Designing a minibinder for a bacterial DNA repair methyltransferase

The target is a bacterial methylated-DNA--protein-cysteine methyltransferase, or possibly one domain of it. The site spans helices and loops, where leucines, prolines and aromatic residues lie alongside polar and charged side chains.

Target sequence: MHARRRVSSPVGDWVLEGSDDGLHRVYLPREAPPVSHIDALPCALLDLAAVEFEEYFSGRRRSWTFPALPLTGTVFQRRVWTHLSAIPFGTTMTYGQVAARLGSPGAARAVGGANGANPLPVVVPCHRVVATSSLGGYSGGLDVKTFLLALEGART

Starting 90-residue binder: MKALERAIELLSEEMEKRSDGFSEEAKRAMRRALKKLLEIAKEFEGTEEEEEFFFKHFLGLVAVYYLGEEEGKRLIEEVWKKVKEESEKQ

This is the structural model for those sequences.
């Protein structure tokens, strides 16, 4: 049985979804489902995750201590998300750089698609991937991406 | 057997050994998580470097959650090292 927790931030409320086996989904503020009785279901793992997201949003945390489980995704998408997770806090890579690390240097557009399909934003740091001369896109809006990058002290 | 799959098997064995002090509810949750991690590991296709990153940054965090940051991180590193040593003897 899954549970949800709402977490406030300067750019709106996020929703965390998961169970006692891990975090399964992060919903960006403008994509968050309605709050319901599932917020009240006991889930110590999600309580921890919510606290850690609050610490991250306040600049007090850079890494996570709970399992996050990308239960969906194609083989290609999961490879992209793995490479995203290697991008250090406060740094960025371009879509082309991620494609090159995958061994597919012509696949920057496909990397952008996989980046946008990320079920675990923030934890899997899709916000750290940018275009060569711009922020690129972001499913939750560029204000959210700008906020996350500024929070991390990243140069764009 | 892939390195990532073997890593989850070894991690599971080591966490079971360390679970004597856990409540029965915590043991059941841990076993469910480890079973799901093994399924994810079996479906993962990538380079060994990608498997290492996936283990250390995603799947292995189950050890941090249940054992604490210091012991969990140490176990993650020890498990991956052992998997590499096993594969080099093959």
């Amino acid at each position: 049985m899954h549970a949800r927790r709402r977490v406030s931030s300067p750019v709106g409320d996020w929703v965390l979804e998961g169970s006692d086996d891990g975090l399964h989904r992060v919903y960006l503020p403008r994509e968050a489902p309605p709050v319901s009785h599932i917020d009240a279901l006991p889930c110590a793992l999600l309580d921890l995750a919510a606290v850690e997201f609050e610490e991250y949003f306040s600049g007090r945390r850079r890494s996570w201590t709970f399992p996050a489980l990308p239960l969906t995704g194609t083989v290609f998408q999961r490879r992209v998300w793995t490479h995203l997770s290697a991008i250090p806090f406060g740094t960025t890579m371009t879509y082309g750089q991620v494609a090159a690390r995958l061994g597919s240097p012509g696949a920057a557009r496909a990397v952008g698609g996989a980046n946008g399909a990320n079920p675990l934003p923030v934890v899997v740091p899709c916000h750290r991937v940018v275009a060569t001369s711009s922020l690129g896109g972001y499913s939750g809006g560029l204000d959210v991406k700008t906020f996350l990058l500024a929070l991390e002290g990243a140069r764009t | 057997m892939k390195a990532l799959e073997r890593a989850i098997e070894l991690l599971s064995e080591e966490m079971e050994k360390r679970s004597d002090g856990f409540s029965e509810e915590a043991k059941r949750a841990m076993r469910r998580a480890l079973k799901k991690l093994l399924e994810i590991a079996k479906e993962f296709e990538g380079t060994e470097e990608e498997e290492e990153f996936f283990f250390k940054h995603f799947l292995g965090l189950v050890a941090v959650y249940y054992l604490g940051e210091e012991e969990g991180k140490r176990l993650i590193e020890e498990v991956w090292k052992k998997v590499k040593e096993e594969s080099e003897k093959q």

All structures and binding outcomes here come from computation, not measurement. Each candidate makes substitutions in the template, the best binder so far, and these are carried forward only if it comes out ahead.

Problem: Binder Lys36, in helix 2, forms a salt bridge with target Asp21. Binder Tyr65, in helix 3, hydrogen-bonds to the target's Leu45 backbone and rests against Leu45, Leu48 and Pro67. What follows from Lys36 to Ile with Tyr65 to His?

Solution: The modelled interaction gets much weaker. Ile36 meets target Leu69 and Leu71, while His65 keeps target Leu45 and Pro67 but loses Leu48 and the hydrogen bond. Either lost polar link could contribute.

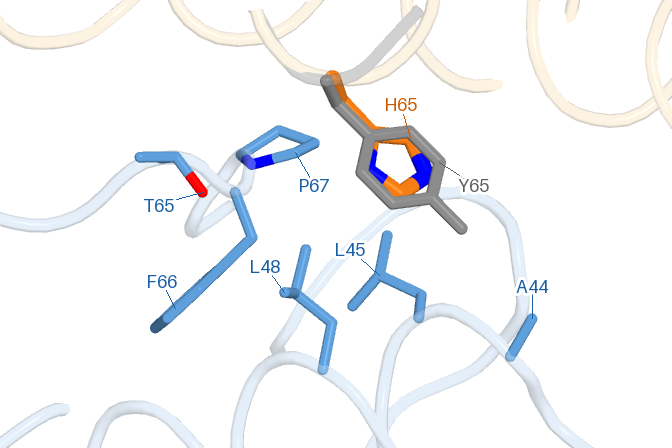
Tyr65 to His, with the old side chain gray, the new one orange, and target residues including Leu45, Leu48 and Pro67 blue. Dashes in these pictures mark polar contacts in a single prediction; the text follows the consensus of the predictions, so the two can differ.

Problem: Binder Leu37, in helix 2, lies against target Leu69, and binder Glu49, in helix 3, grazes target Arg101. How does Leu37 to Ala with Glu49 to Pro fare?

Solution: It comes out behind in the prediction. Neither new residue holds a steady contact. Alanine is probably too short to reach, and proline may disturb the helix.

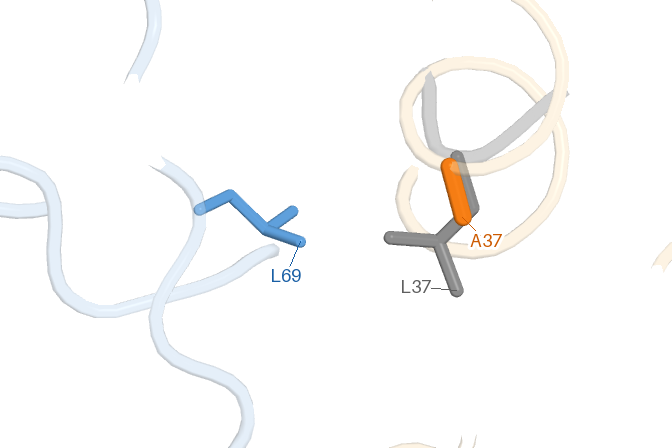
Leu37 to Ala beside target Leu69.

Problem: Binder loop residue Glu45 touches target Val75, while binder Tyr65 bonds to the target's Leu45 backbone. What happens with Glu45 to Asp and Tyr65 to Asn?

Solution: The candidate falls far behind in the prediction. It cannot be placed reliably on the target, so there are no contacts to explain why.

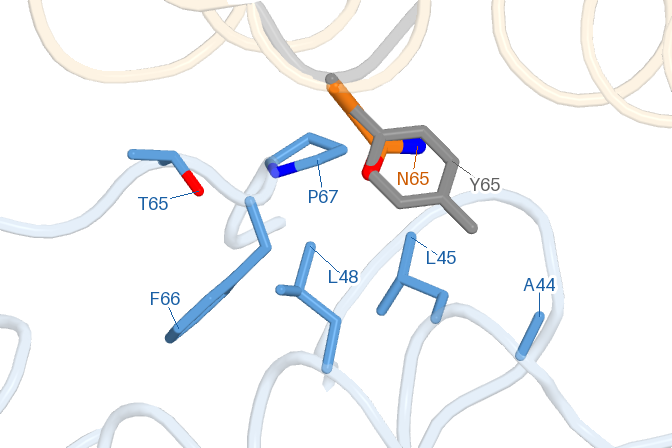
Tyr65 to Asn, with target Leu45, Leu48 and Pro67.

Problem: Binder loop residue Phe44 brushes target Arg78 and Thr82, and binder Phe58, in helix 3, sits against target Ser85 and Val124. What do Phe44 to Glu and Phe58 to Met do?

Solution: The modelled interaction gets weaker. Glu44 remains marginal, and Met58 keeps both partners while adding target Ala68. The contacts do not explain the decline.

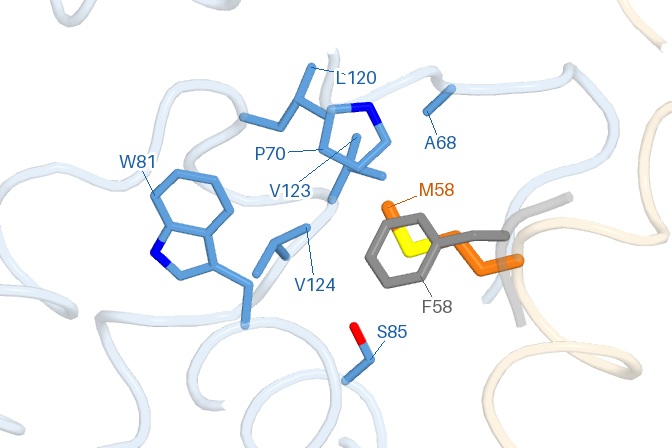
Phe58 to Met among target Ala68, Ser85 and Val124.

Problem: Binder Arg32, in helix 2, forms a salt bridge with target Asp20, and binder Leu61, in helix 3, touches target Phe66. What comes of Arg32 to Asn with Leu61 to Val?

Solution: This candidate comes out ahead in the prediction, and both substitutions enter the template. Asn32 has no steady partner, but Val61 meets target Thr65, Phe66 and Pro67. A closer fit to this loop may outweigh the lost salt bridge.

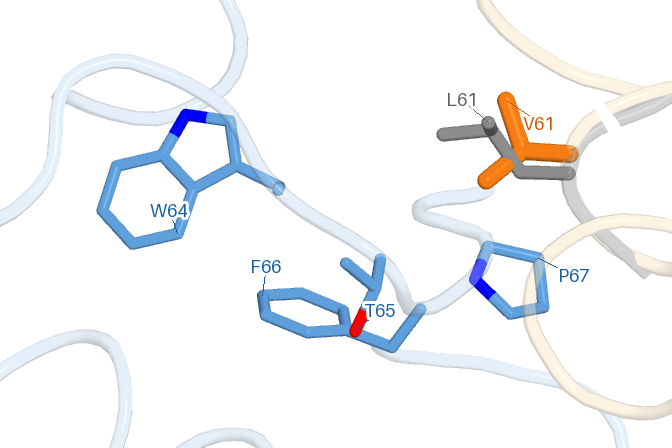
Leu61 to Val beside target Thr65, Phe66 and Pro67.

Problem: In this template, Phe58 nestles among target Pro70, Trp81, Ser85 and Val124. What is the effect of Phe58 to Tyr?

Solution: The modelled interaction becomes far weaker. Tyr58 hydrogen-bonds to the target's Ala68 backbone but keeps only Val124 of its former partners. Accommodating the hydroxyl probably shifts the ring away from a largely nonpolar pocket.

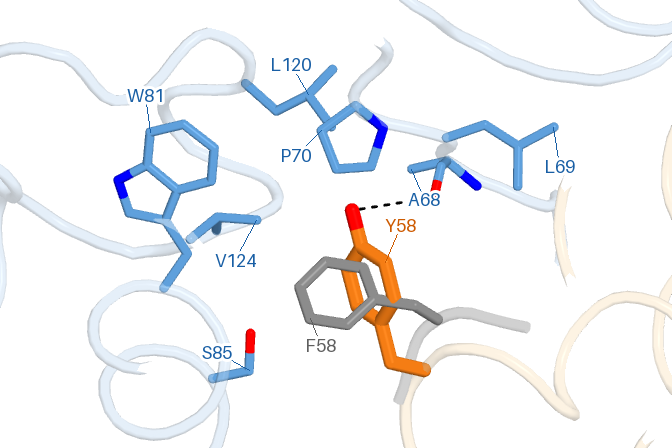
Phe58 to Tyr, with target Ala68, Pro70, Trp81 and Val124.

Problem: Binder Val61 contacts target Thr65, Phe66 and Pro67. What if Val61 to Leu restores the original residue?

Solution: The reversal comes out far behind in the prediction. Leu61 touches only target Phe66. Because binder Asn32 is unchanged, this points to valine as the source of the earlier gain.

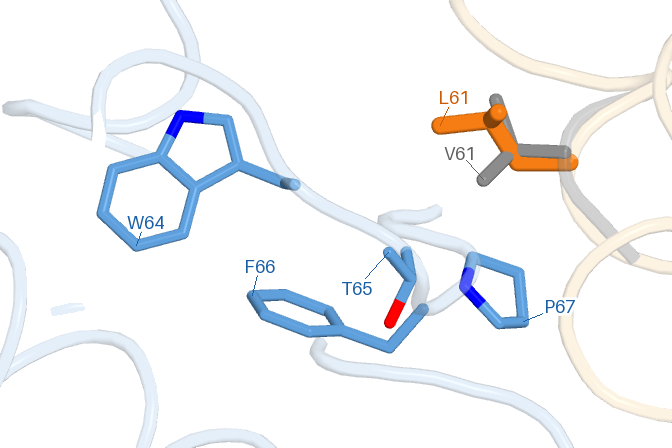
Val61 to Leu near target Thr65, Phe66 and Pro67.

Problem: Binder Lys36 leans on target Asp21, and binder Val61 on the target loop from Thr65 to Pro67. How do Lys36 to Gln and Val61 to Ile fare together?

Solution: A much weaker modelled interaction results. Gln36 hydrogen-bonds to target Asp21 and touches target Leu69, while Ile61 misses target Pro67. That echoes leucine, though either substitution could be responsible.

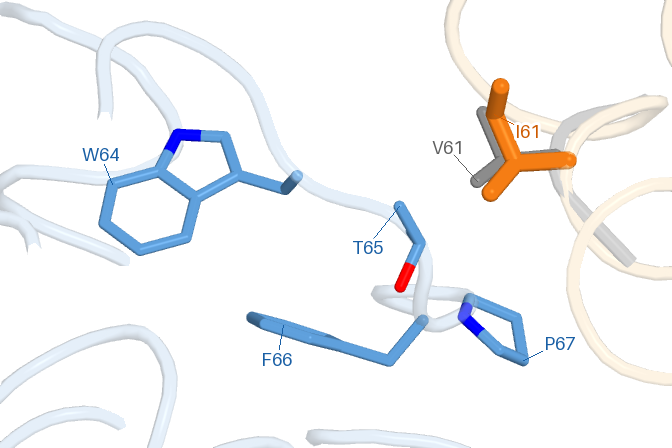
Val61 to Ile alongside target Thr65, Phe66 and Pro67.

Problem: Binder Phe44 only skims target Arg78 and Thr82. What does Phe44 to Trp do?

Solution: The prediction puts it behind the template. Trp44 settles against target Thr82, but binder Phe53 loses that residue and binder Val61 loses target Pro67. The larger ring may nudge helix 3 out of place.

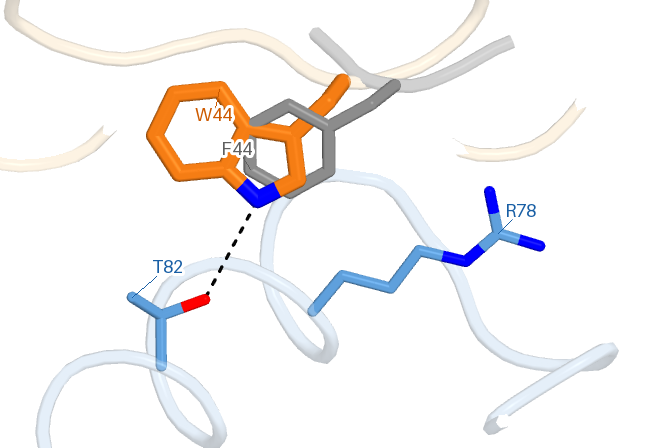
Phe44 to Trp beside target Arg78 and Thr82.

Problem: Binder Phe54, in helix 3, contacts target Pro70, and binder Tyr65 hydrogen-bonds to target Leu45. What follows from Phe54 to Thr and Tyr65 to Phe?

Solution: The modelled interaction weakens greatly. Thr54 merely grazes target Thr82, and Phe65 keeps the ring's contacts without the hydrogen bond. The missing hydroxyl, the missing ring at position 54, or both may matter.

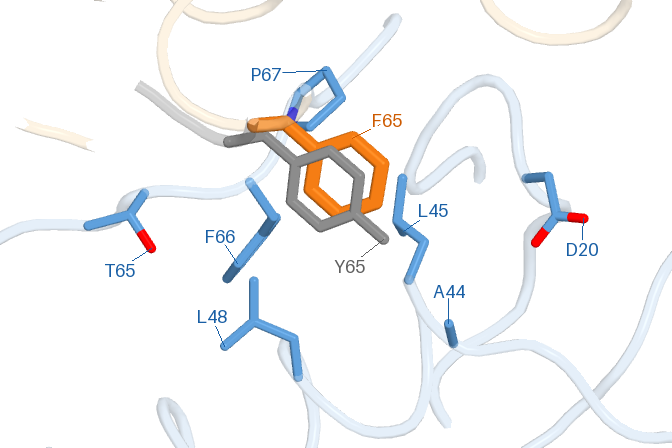
Tyr65 to Phe among target Leu45, Leu48 and Pro67.

Problem: With binder Val61 lying along target Thr65, Phe66 and Pro67, how does Val61 to Gln compare?

Solution: It comes out about level in the prediction, so valine stays. Gln61 keeps target Pro67 and hydrogen-bonds to the target's Trp64 backbone, which may offset the lost packing.

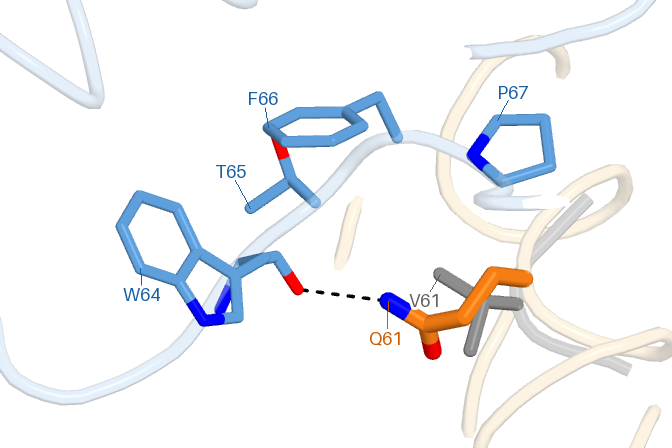
Val61 to Gln, with target Trp64 through Pro67.

Problem: Binder Phe58 occupies the pocket of target Pro70, Trp81, Ser85 and Val124. What happens with Phe58 to Arg?

Solution: The modelled interaction gets far weaker. Arg58 touches target Ser85 and bonds to the target's Val123 backbone, but leaves the other former partners. A charge probably suits these nonpolar surroundings poorly.

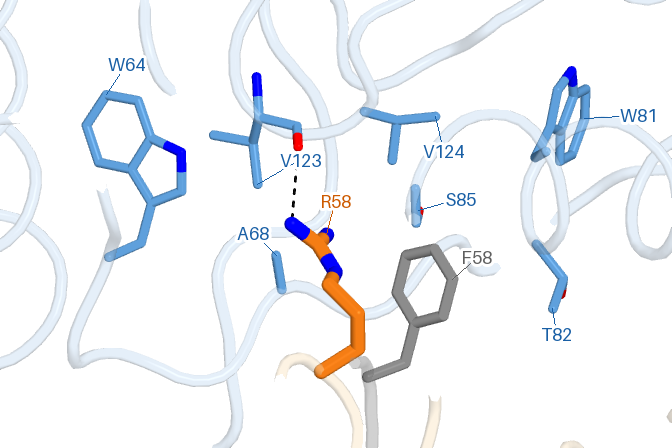
Phe58 to Arg near target Trp81, Ser85, Val123 and Val124.

Problem: Binder Glu50, in helix 3, makes a salt bridge to target Arg79 and a hydrogen bond to target His83, while binder Tyr65 bonds to target Leu45. What do Glu50 to Gln and Tyr65 to Lys do?

Solution: The pair lands far behind in the prediction, and no dependable bound arrangement emerges. Disturbing polar links at two separate spots may be the cause.

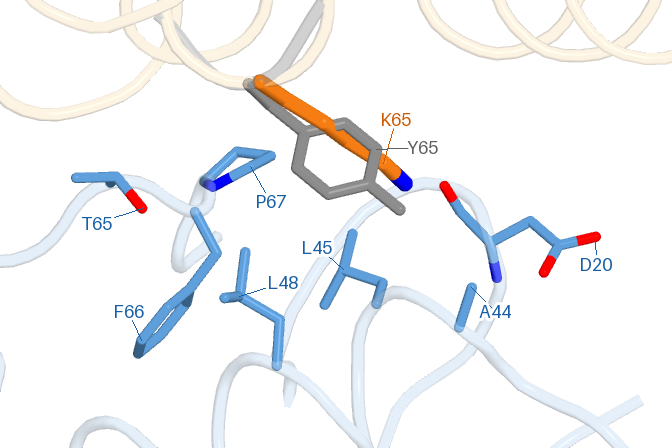
Tyr65 to Lys, laid onto the template's pose, with target Leu45, Leu48 and Pro67.

Problem: The ring of binder Phe58 reaches target Pro70, Trp81, Ser85 and Val124. What about Phe58 to Val?

Solution: The modelled interaction gets weaker. Val58 makes only glancing contact with target Ala68, Leu69 and Ser85, and seems too small to fill the pocket.

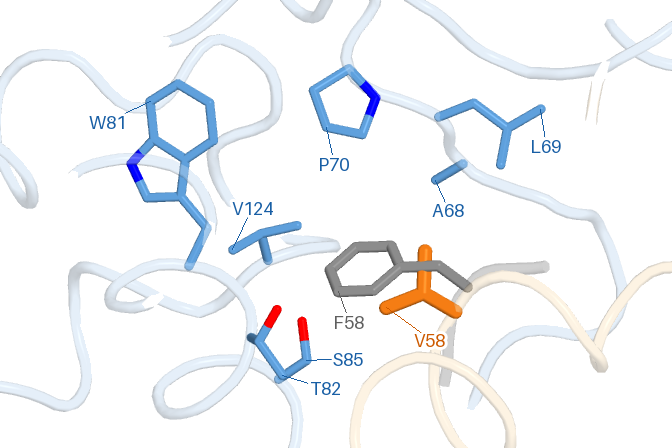
Phe58 to Val among target Ala68, Leu69, Trp81 and Ser85.

Problem: Binder Phe53, in helix 3, rests on target Thr82 and Ala86. How does Phe53 to Leu fare?

Solution: It comes out far ahead in the prediction and becomes the template. Leu53 keeps both partners, and binder His57 gains a hydrogen bond to the target's Ser85 backbone. The smaller side chain may let the binder and target helices sit closer.

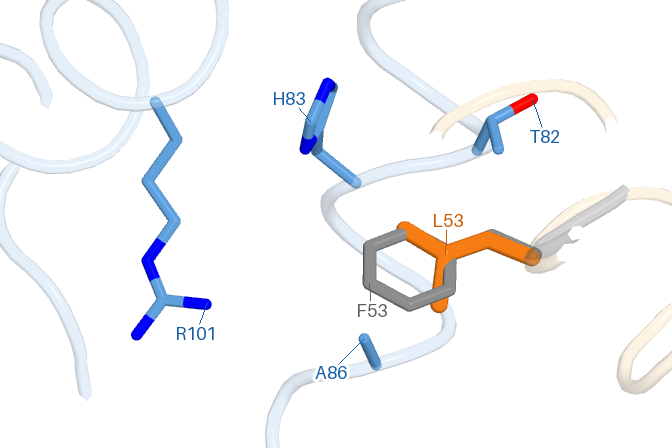
Phe53 to Leu beside target Thr82, His83 and Ala86.

The best design carries Arg32 to Asn, Phe53 to Leu and Leu61 to Val. Its interface is confidently predicted, and its modelled interaction is much stronger than that of the starting binder.

Final sequence: MKALERAIELLSEEMEKRSDGFSEEAKRAMRNALKKLLEIAKEFEGTEEEEELFFKHFLGVVAVYYLGEEEGKRLIEEVWKKVKEESEKQ

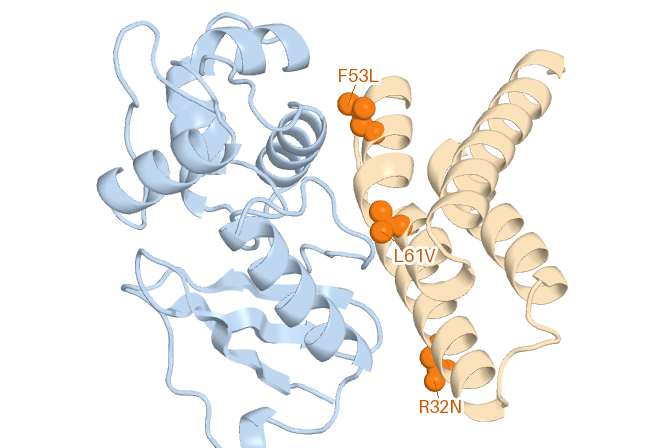
The final complex, with the target pale blue, the binder pale orange and the substituted side chains as orange spheres.

The predictions favor an interface carried by binder helix 3. They prefer leucine to phenylalanine at position 53, facing target Thr82 and Ala86, and phenylalanine at 58, in the pocket by target Trp81. Position 61 accepts valine or glutamine, both of which reach target Pro67. Tyrosine at 65 appears worth keeping for its ring and hydrogen bond, although it is never changed alone. The same caution applies to binder Lys36 and Glu50, which form salt bridges, and binder Leu37, which covers target Leu69.

The predictions disfavor tryptophan at binder position 44, leucine and possibly isoleucine at 61, and small, hydroxyl-bearing or positively charged side chains at 58, where a new hydrogen bond does not appear to repay lost nonpolar packing.